# Nanobody mutations at an acidic site on a dioxygenase ferredoxin

The target's only tryptophan sits on a strand among acidic residues, where it marks the site examined here. The target is the ferredoxin subunit of a bacterial bifunctional 3-phenylpropionate/cinnamic acid dioxygenase, and the binder is a 117-residue nanobody. All structures and binding outcomes are computed, and none comes from an assay.

Target sequence: MSYRVGPADQLPEGEALLVEAKDSGAIEDIAVFHAEDGNFYALQDECTHEVASLSEGWIDGCEVECPLHSSSFDLRTGKVLCMPATKDARTYKVSVVDGNLELDI

Starting nanobody: QVQLVESGGGLVQAGGSLRLSCAASGILIRYYSLAWYRQDPGKQRALVARINRLDMTKYDDSVKGRFTISRDNAKNTVHLQMNSLKPEDTAVYYCNAFNKRLLENYWGQGTQVTVSS

Modelled complex:
Amino acid sequence: MSYRVGPADQLPEGEALLVEAKDSGAIEDIAVFHAEDGNFYALQDECTHEVASLSEGWIDGCEVECPLHSSSFDLRTGKVLCMPATKDARTYKVSVVDGNLELDI
Amino acid sequence: QVQLVESGGGLVQAGGSLRLSCAASGILIRYYSLAWYRQDPGKQRALVARINRLDMTKYDDSVKGRFTISRDNAKNTVHLQMNSLKPEDTAVYYCNAFNKRLLENYWGQGTQVTVSS
């Protein structure tokens, strides 16, 4: 199932967008990132260590740091990169179709 | 109607300082990620400094230690303190506000900064 998020050119490089489950129909909130490599990636929004939003996190290259702790995740794979988080974040496919971000949910 | 209005640009000698201001109306900046971008003739806008809703900041390497971004939620303004200016800092500077919940992205009209050698 594909969910159209919005125009890709409205998400600045180095920023993230929160896609709420109530709008998308997904099982959870999803963070969509415009990484510094120029590509888009999507992870579950909730950090796997504790209640914190990854869309509020700090993007550095292709990594995101959780806003409450120094836990970080690889945006491409969802893999946890440093403690205190120990579990990988769920990934979602995101693509640009006719200039719009689309999530595969 | 959302507006971002930059001020504080102008002509300054190398080594001098400027303070850019951006006044917002139609939004409350406390809910936005705020940034300053620059644009050189014939080039795309490039990030200079960003401050998110949690007051975390990020700077382009060329301006670290010289520029400081700050926000005043009570006055609904964002600022860029530009110290130790160099001729290569010459550009049009734009204020930007981004809402990550609504995919709203607003831009000011820009203010010219010119640094003479």

Numbering is sequential along each chain and follows no antibody scheme. Each variant is built on and compared with the baseline, the best design up to that point.

## Arg53→Met

Arg53→Met does essentially nothing to predicted binding. In CDR2, Arg53 forms a salt bridge with target Glu56, whereas methionine finds no stable partner. Binder Lys100 also loses its bridge to Glu56, so these charge pairs appear dispensable here. The baseline is unchanged.

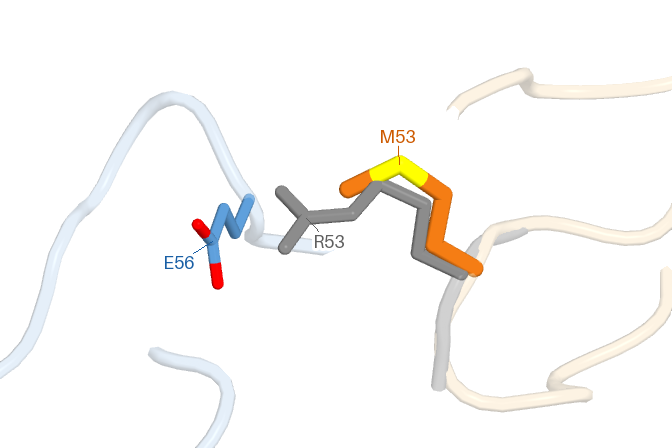
Arg53→Met near target Glu56, with the old side chain gray, the new one orange and target residues blue. Here and below, any dashes link polar atoms that lie close in one sampled model; the discussion ignores those that don't recur across predictions.

## Ser33→Gly

Grafting Ser33→Gly onto the baseline greatly loosens its predicted grip. The CDR1 serine hydrogen-bonds to target Glu15, and the glycine variant has no reliable bound position. Removing the hydroxyl probably costs an anchor and may make the backbone more flexible. Serine stays.

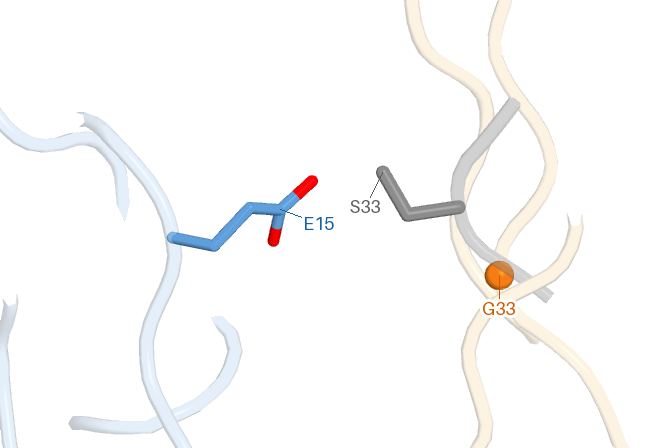
Ser33→Gly beside target Glu15.

## Lys58→Arg

Modelling Lys58→Arg gives impaired binding. This CDR2 lysine pairs with target Glu36, lies against Trp58 and hydrogen-bonds to the Ile59 backbone. Arginine preserves the charge, but the complex becomes uncertain, perhaps because its broad guanidinium group fits poorly where a compact amine sat. Lysine is retained.

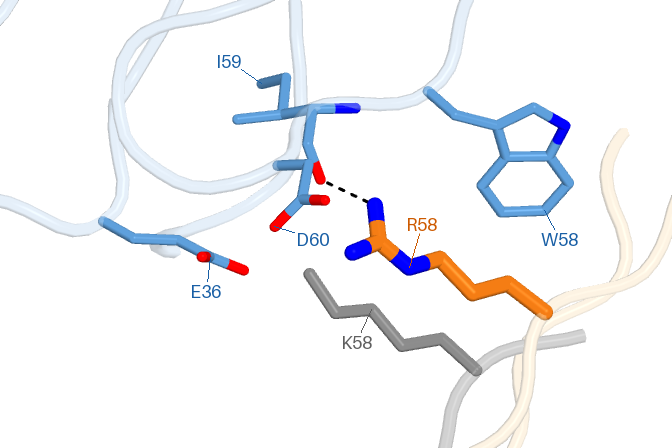
Lys58→Arg among target Glu36, Trp58, Ile59 and Asp60.

## Arg50→Lys + Leu103→Phe + Asn105→Ala

With Arg50→Lys + Leu103→Phe + Asn105→Ala in the sequence, expected affinity is much lower. In the baseline, CDR2 Arg50 bridges to target Glu15, rests on Gly14 and hydrogen-bonds to the Glu13 backbone. In CDR3, Leu103 covers target Gly6, Pro7, Gln10, Leu11 and Leu17, while Asn105 touches Gln10. The variant cannot be placed with confidence, and this comparison cannot assign the loss to one mutation. The combination is dropped.

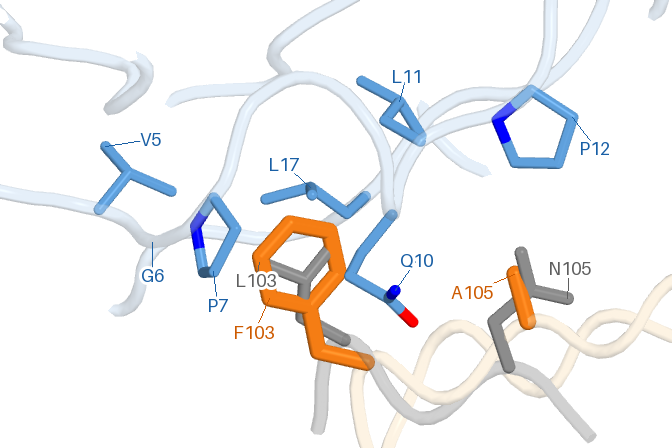
Leu103→Phe + Asn105→Ala near target Val5, Gly6, Pro7, Gln10, Leu11, Pro12 and Leu17.

## Lys100→Arg

The predicted outcome of Lys100→Arg is a gain in binding. The CDR3 lysine bridges to target Glu15 and Glu56. Arginine gives up the Glu15 bridge but keeps the one to Glu56, hydrogen bonding to Ser55 and the backbone pairing with Leu18. Its longer reach and flat hydrogen-bonding head may suit this acidic area, although the contacts alone do not explain the gain. This variant becomes the baseline.

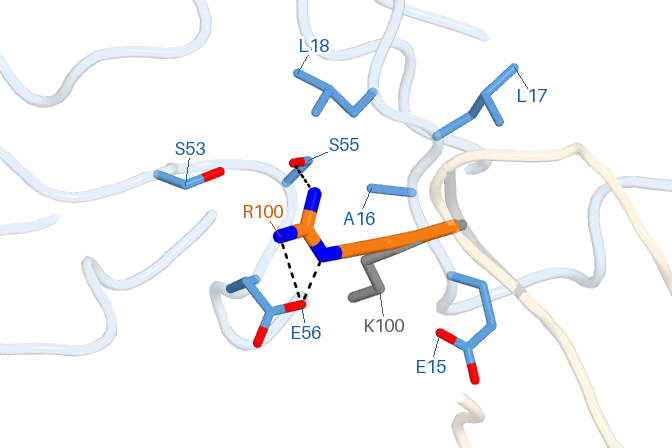
Lys100→Arg with target Glu15, Leu18, Ser55, Glu56 and their neighbours.

## Leu54→Trp

Leu54→Trp reduces predicted binding. The CDR2 leucine only grazes target Glu56 and Pro67, while tryptophan presses against Glu56. A bulky ring may shield that carboxylate from water without compensating for it. Leucine stays.

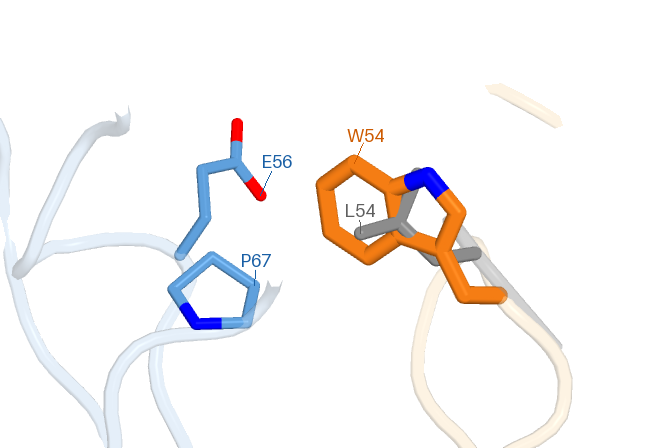
Leu54→Trp near target Glu56 and Pro67.

## Asn105→Gly

Adding Asn105→Gly to the baseline sharply weakens its modelled hold. Asparagine rests against target Gln10 and Pro12, and glycine keeps no lasting contact. The side chain probably helps seat this end of CDR3, which may also explain part of the earlier loss involving alanine. Asparagine is kept.

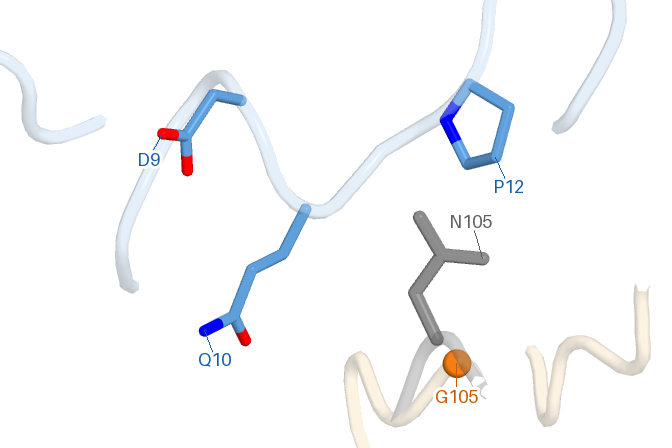
Asn105→Gly near target Asp9, Gln10 and Pro12.

## Ser33→Arg

The prediction for Ser33→Arg is impaired binding. Arginine replaces the hydrogen bond to target Glu15 with a salt bridge and packing. However, binder Arg50 loses its packing against Glu15, and binder Asn105 loses its packing against Gln10, which suggests crowding. Together with the glycine result, this points to a need for a small polar side chain, and serine remains.

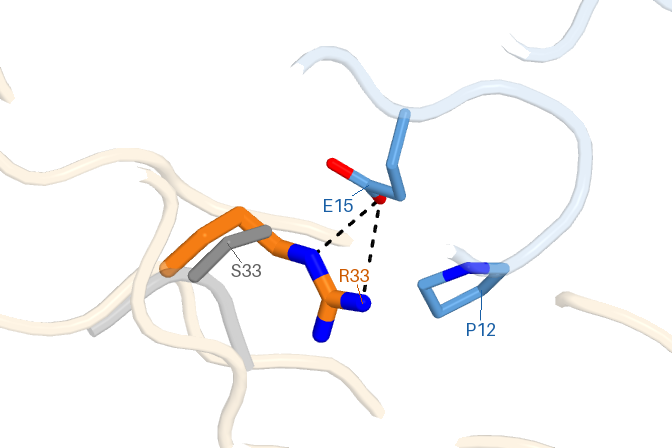
Ser33→Arg beside target Pro12 and Glu15.

## Phe98→Ser

Once Phe98→Ser is introduced, affinity is expected to be far lower. The CDR3 ring lies across target Leu11, Pro12 and Glu15, and without it no dependable complex emerges. Serine is probably too small and polar to cover this partly hydrophobic surface. Phenylalanine stays.

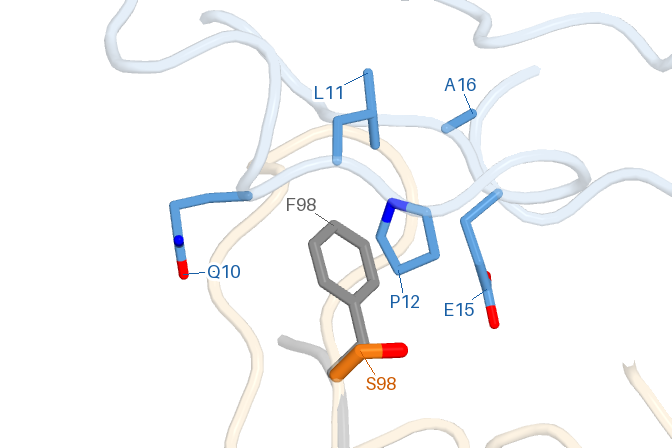
Phe98→Ser, laid onto the earlier design's pose, near target Gln10, Leu11, Pro12, Glu15 and Ala16.

## Leu103→Phe

Leu103→Phe alone results in a computed gain in binding. In the current baseline, leucine contacts target Gly6, Gln10, Leu11 and Leu17. Phenylalanine keeps these and extends to Val5 and Pro7, apparently filling the largely nonpolar patch more completely. The earlier combined loss therefore more likely stems from Arg50→Lys, Asn105→Ala or both. This variant becomes the baseline.

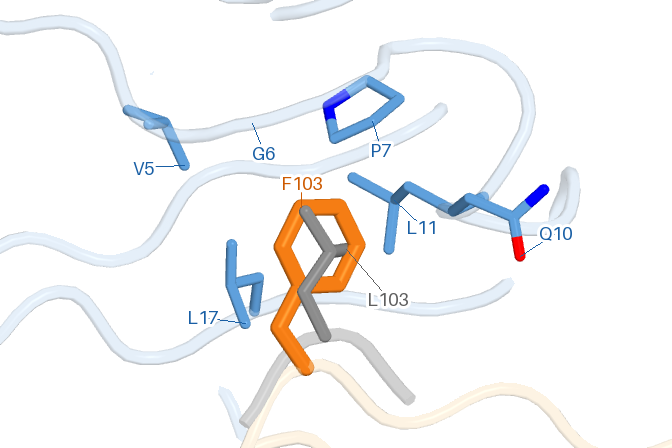
Leu103→Phe against target Val5, Gly6, Pro7, Gln10, Leu11 and Leu17.

## Thr57→Ile

Thr57→Ile has almost no effect on predicted binding. Either side chain at this CDR2 position merely brushes target Trp58, so the added hydrophobicity probably has little to act on. The baseline keeps threonine.

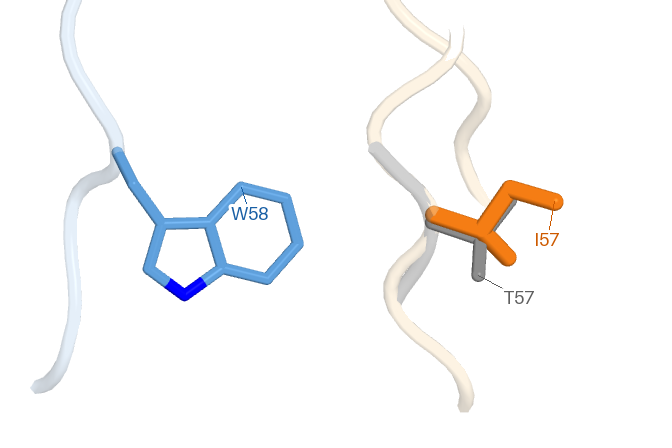
Thr57→Ile near target Trp58.

## Phe103→Tyr

Placing Phe103→Tyr on the baseline loosens its predicted grip substantially. Tyrosine preserves the ring's packing and adds a hydrogen bond to the target Pro7 backbone, while binder Asn105 gains one to the Gln10 backbone. These contacts do not account for the loss. One possibility is that burying the hydroxyl costs more than its bond returns. Phenylalanine is retained.

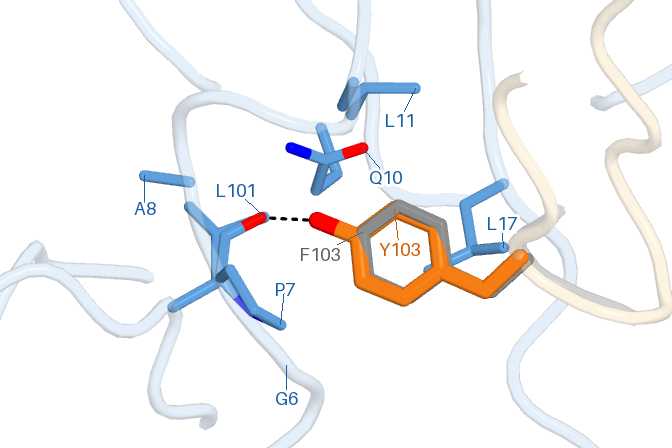
Phe103→Tyr among target Gly6, Pro7, Gln10, Leu11, Leu17 and nearby residues.

## Arg30→Glu + Met56→Arg + Thr57→Ile

Modelling Arg30→Glu + Met56→Arg + Thr57→Ile gives improved binding. CDR1 position 30 has no persistent target contact in either form, and position 57 still only skims target Trp58. In CDR2, Arg56 lies against Trp58 as methionine did and adds a salt bridge to target Glu65. Binder Arg100 also shifts, gaining packing on target Glu15 and Ala16 and a bridge to Glu15 while losing some contact with Ser55 and Glu56.

The Glu65 bridge is a plausible source of the gain, but the mutations arrive together and none can be credited alone. All three enter the baseline.

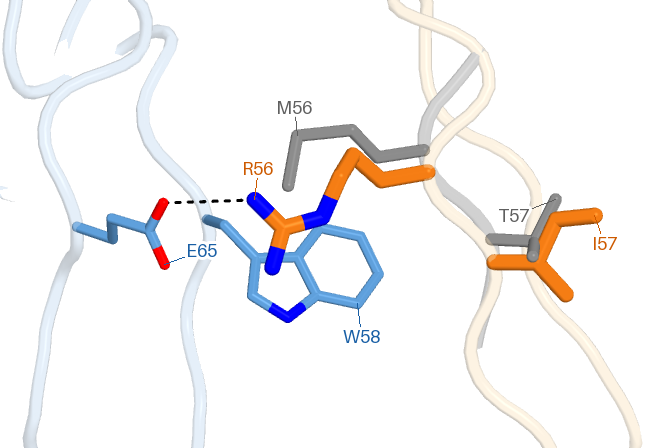
Met56→Arg + Thr57→Ile near target Trp58 and Glu65.

## Arg101→Lys

With Arg101→Lys in place, expected affinity is about the same. The CDR3 arginine contacts target Leu18 and pairs with Glu20, whereas lysine makes only glancing contact with Leu17 and Leu18. The Glu20 bridge seems to contribute little. The baseline keeps arginine.

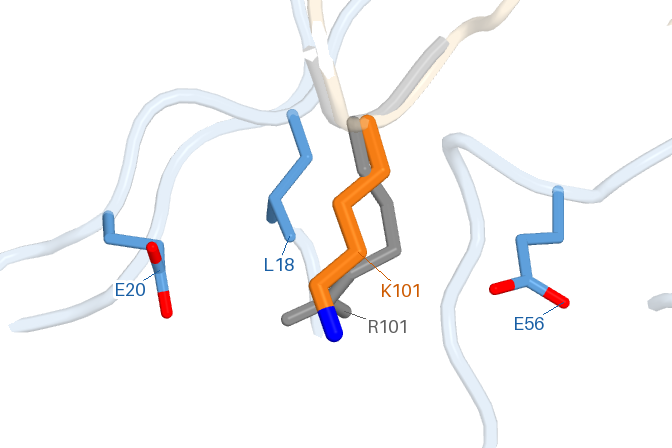
Arg101→Lys near target Leu18, Glu20 and Glu56.

## Ile57→Val

The outcome of Ile57→Val is no real change in predicted binding. Valine remains at the fringe of target Trp58. Binder Arg101 loses its bridge to target Glu20, again suggesting that this pair is of minor importance. Isoleucine stays.

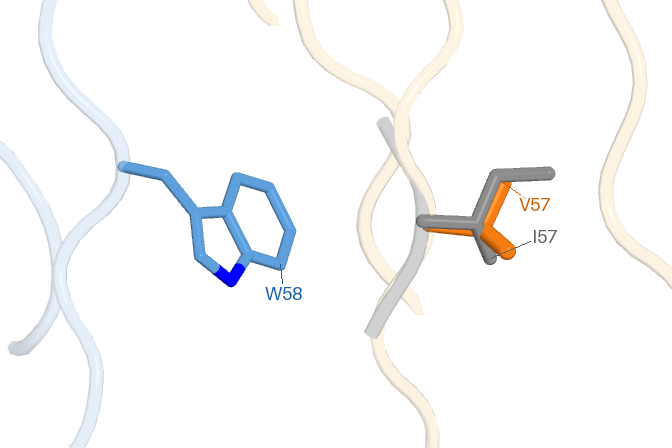
Ile57→Val near target Trp58.

## Arg56→Leu

Arg56→Leu greatly reduces predicted binding. Leucine still touches target Trp58 but cannot pair with Glu65. Binder Asn52 also loses contact with Trp58, binder Lys58 loses a bridge to target Asp60, and binder Arg100 moves back toward target Ser55 and Glu56. Hydrophobic contact alone appears insufficient here, which supports a role for Arg56 in the preceding gain. Arginine is retained.

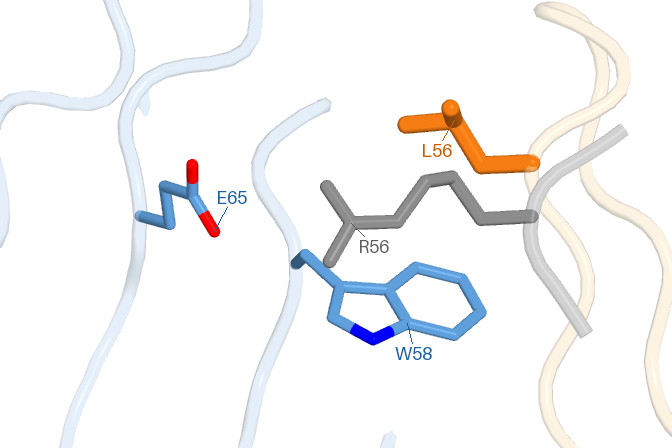
Arg56→Leu beside target Trp58 and Glu65.

## Final design

The best design carries Arg30→Glu + Met56→Arg + Thr57→Ile + Lys100→Arg + Leu103→Phe. Its predicted binding is far better than that of the starting nanobody, and its interface is modelled with confidence.

Final nanobody: QVQLVESGGGLVQAGGSLRLSCAASGILIEYYSLAWYRQDPGKQRALVARINRLDRIKYDDSVKGRFTISRDNAKNTVHLQMNSLKPEDTAVYYCNAFNRRLFENYWGQGTQVTVSS

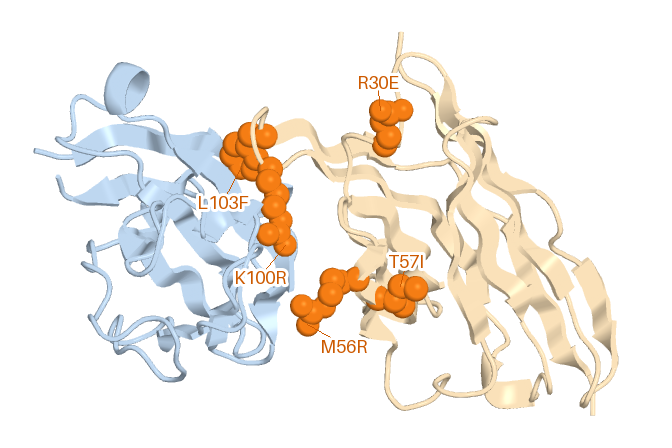
The final complex, with the target pale blue, the binder pale orange and side chains that differ from the start as orange spheres.

## What the target favors

The predictions favor positive charge matched in shape to each acidic area. Binder Arg56 lies against target Trp58 and reaches Glu65, while position 58 prefers lysine to arginine beside target Glu36 and Asp60. Target Glu15 is met by the small hydroxyl of binder Ser33, by Arg100, and by Arg50, whose role is not tested alone.

The more hydrophobic area, around target Val5, Pro7, Leu11, Pro12 and Leu17, favors phenylalanine at binder positions 98 and 103, with Asn105 alongside at target Gln10. Binder positions 53, 57 and 101 tolerate the substitutions tried.

The predictions disfavor glycine at binder positions 33 and 105, serine at 98, leucine at 56, arginine at 33, tryptophan at 54 and tyrosine at 103. The last three each add an interaction yet lower predicted binding, so a new contact appears useful only when the side chain also suits its surroundings.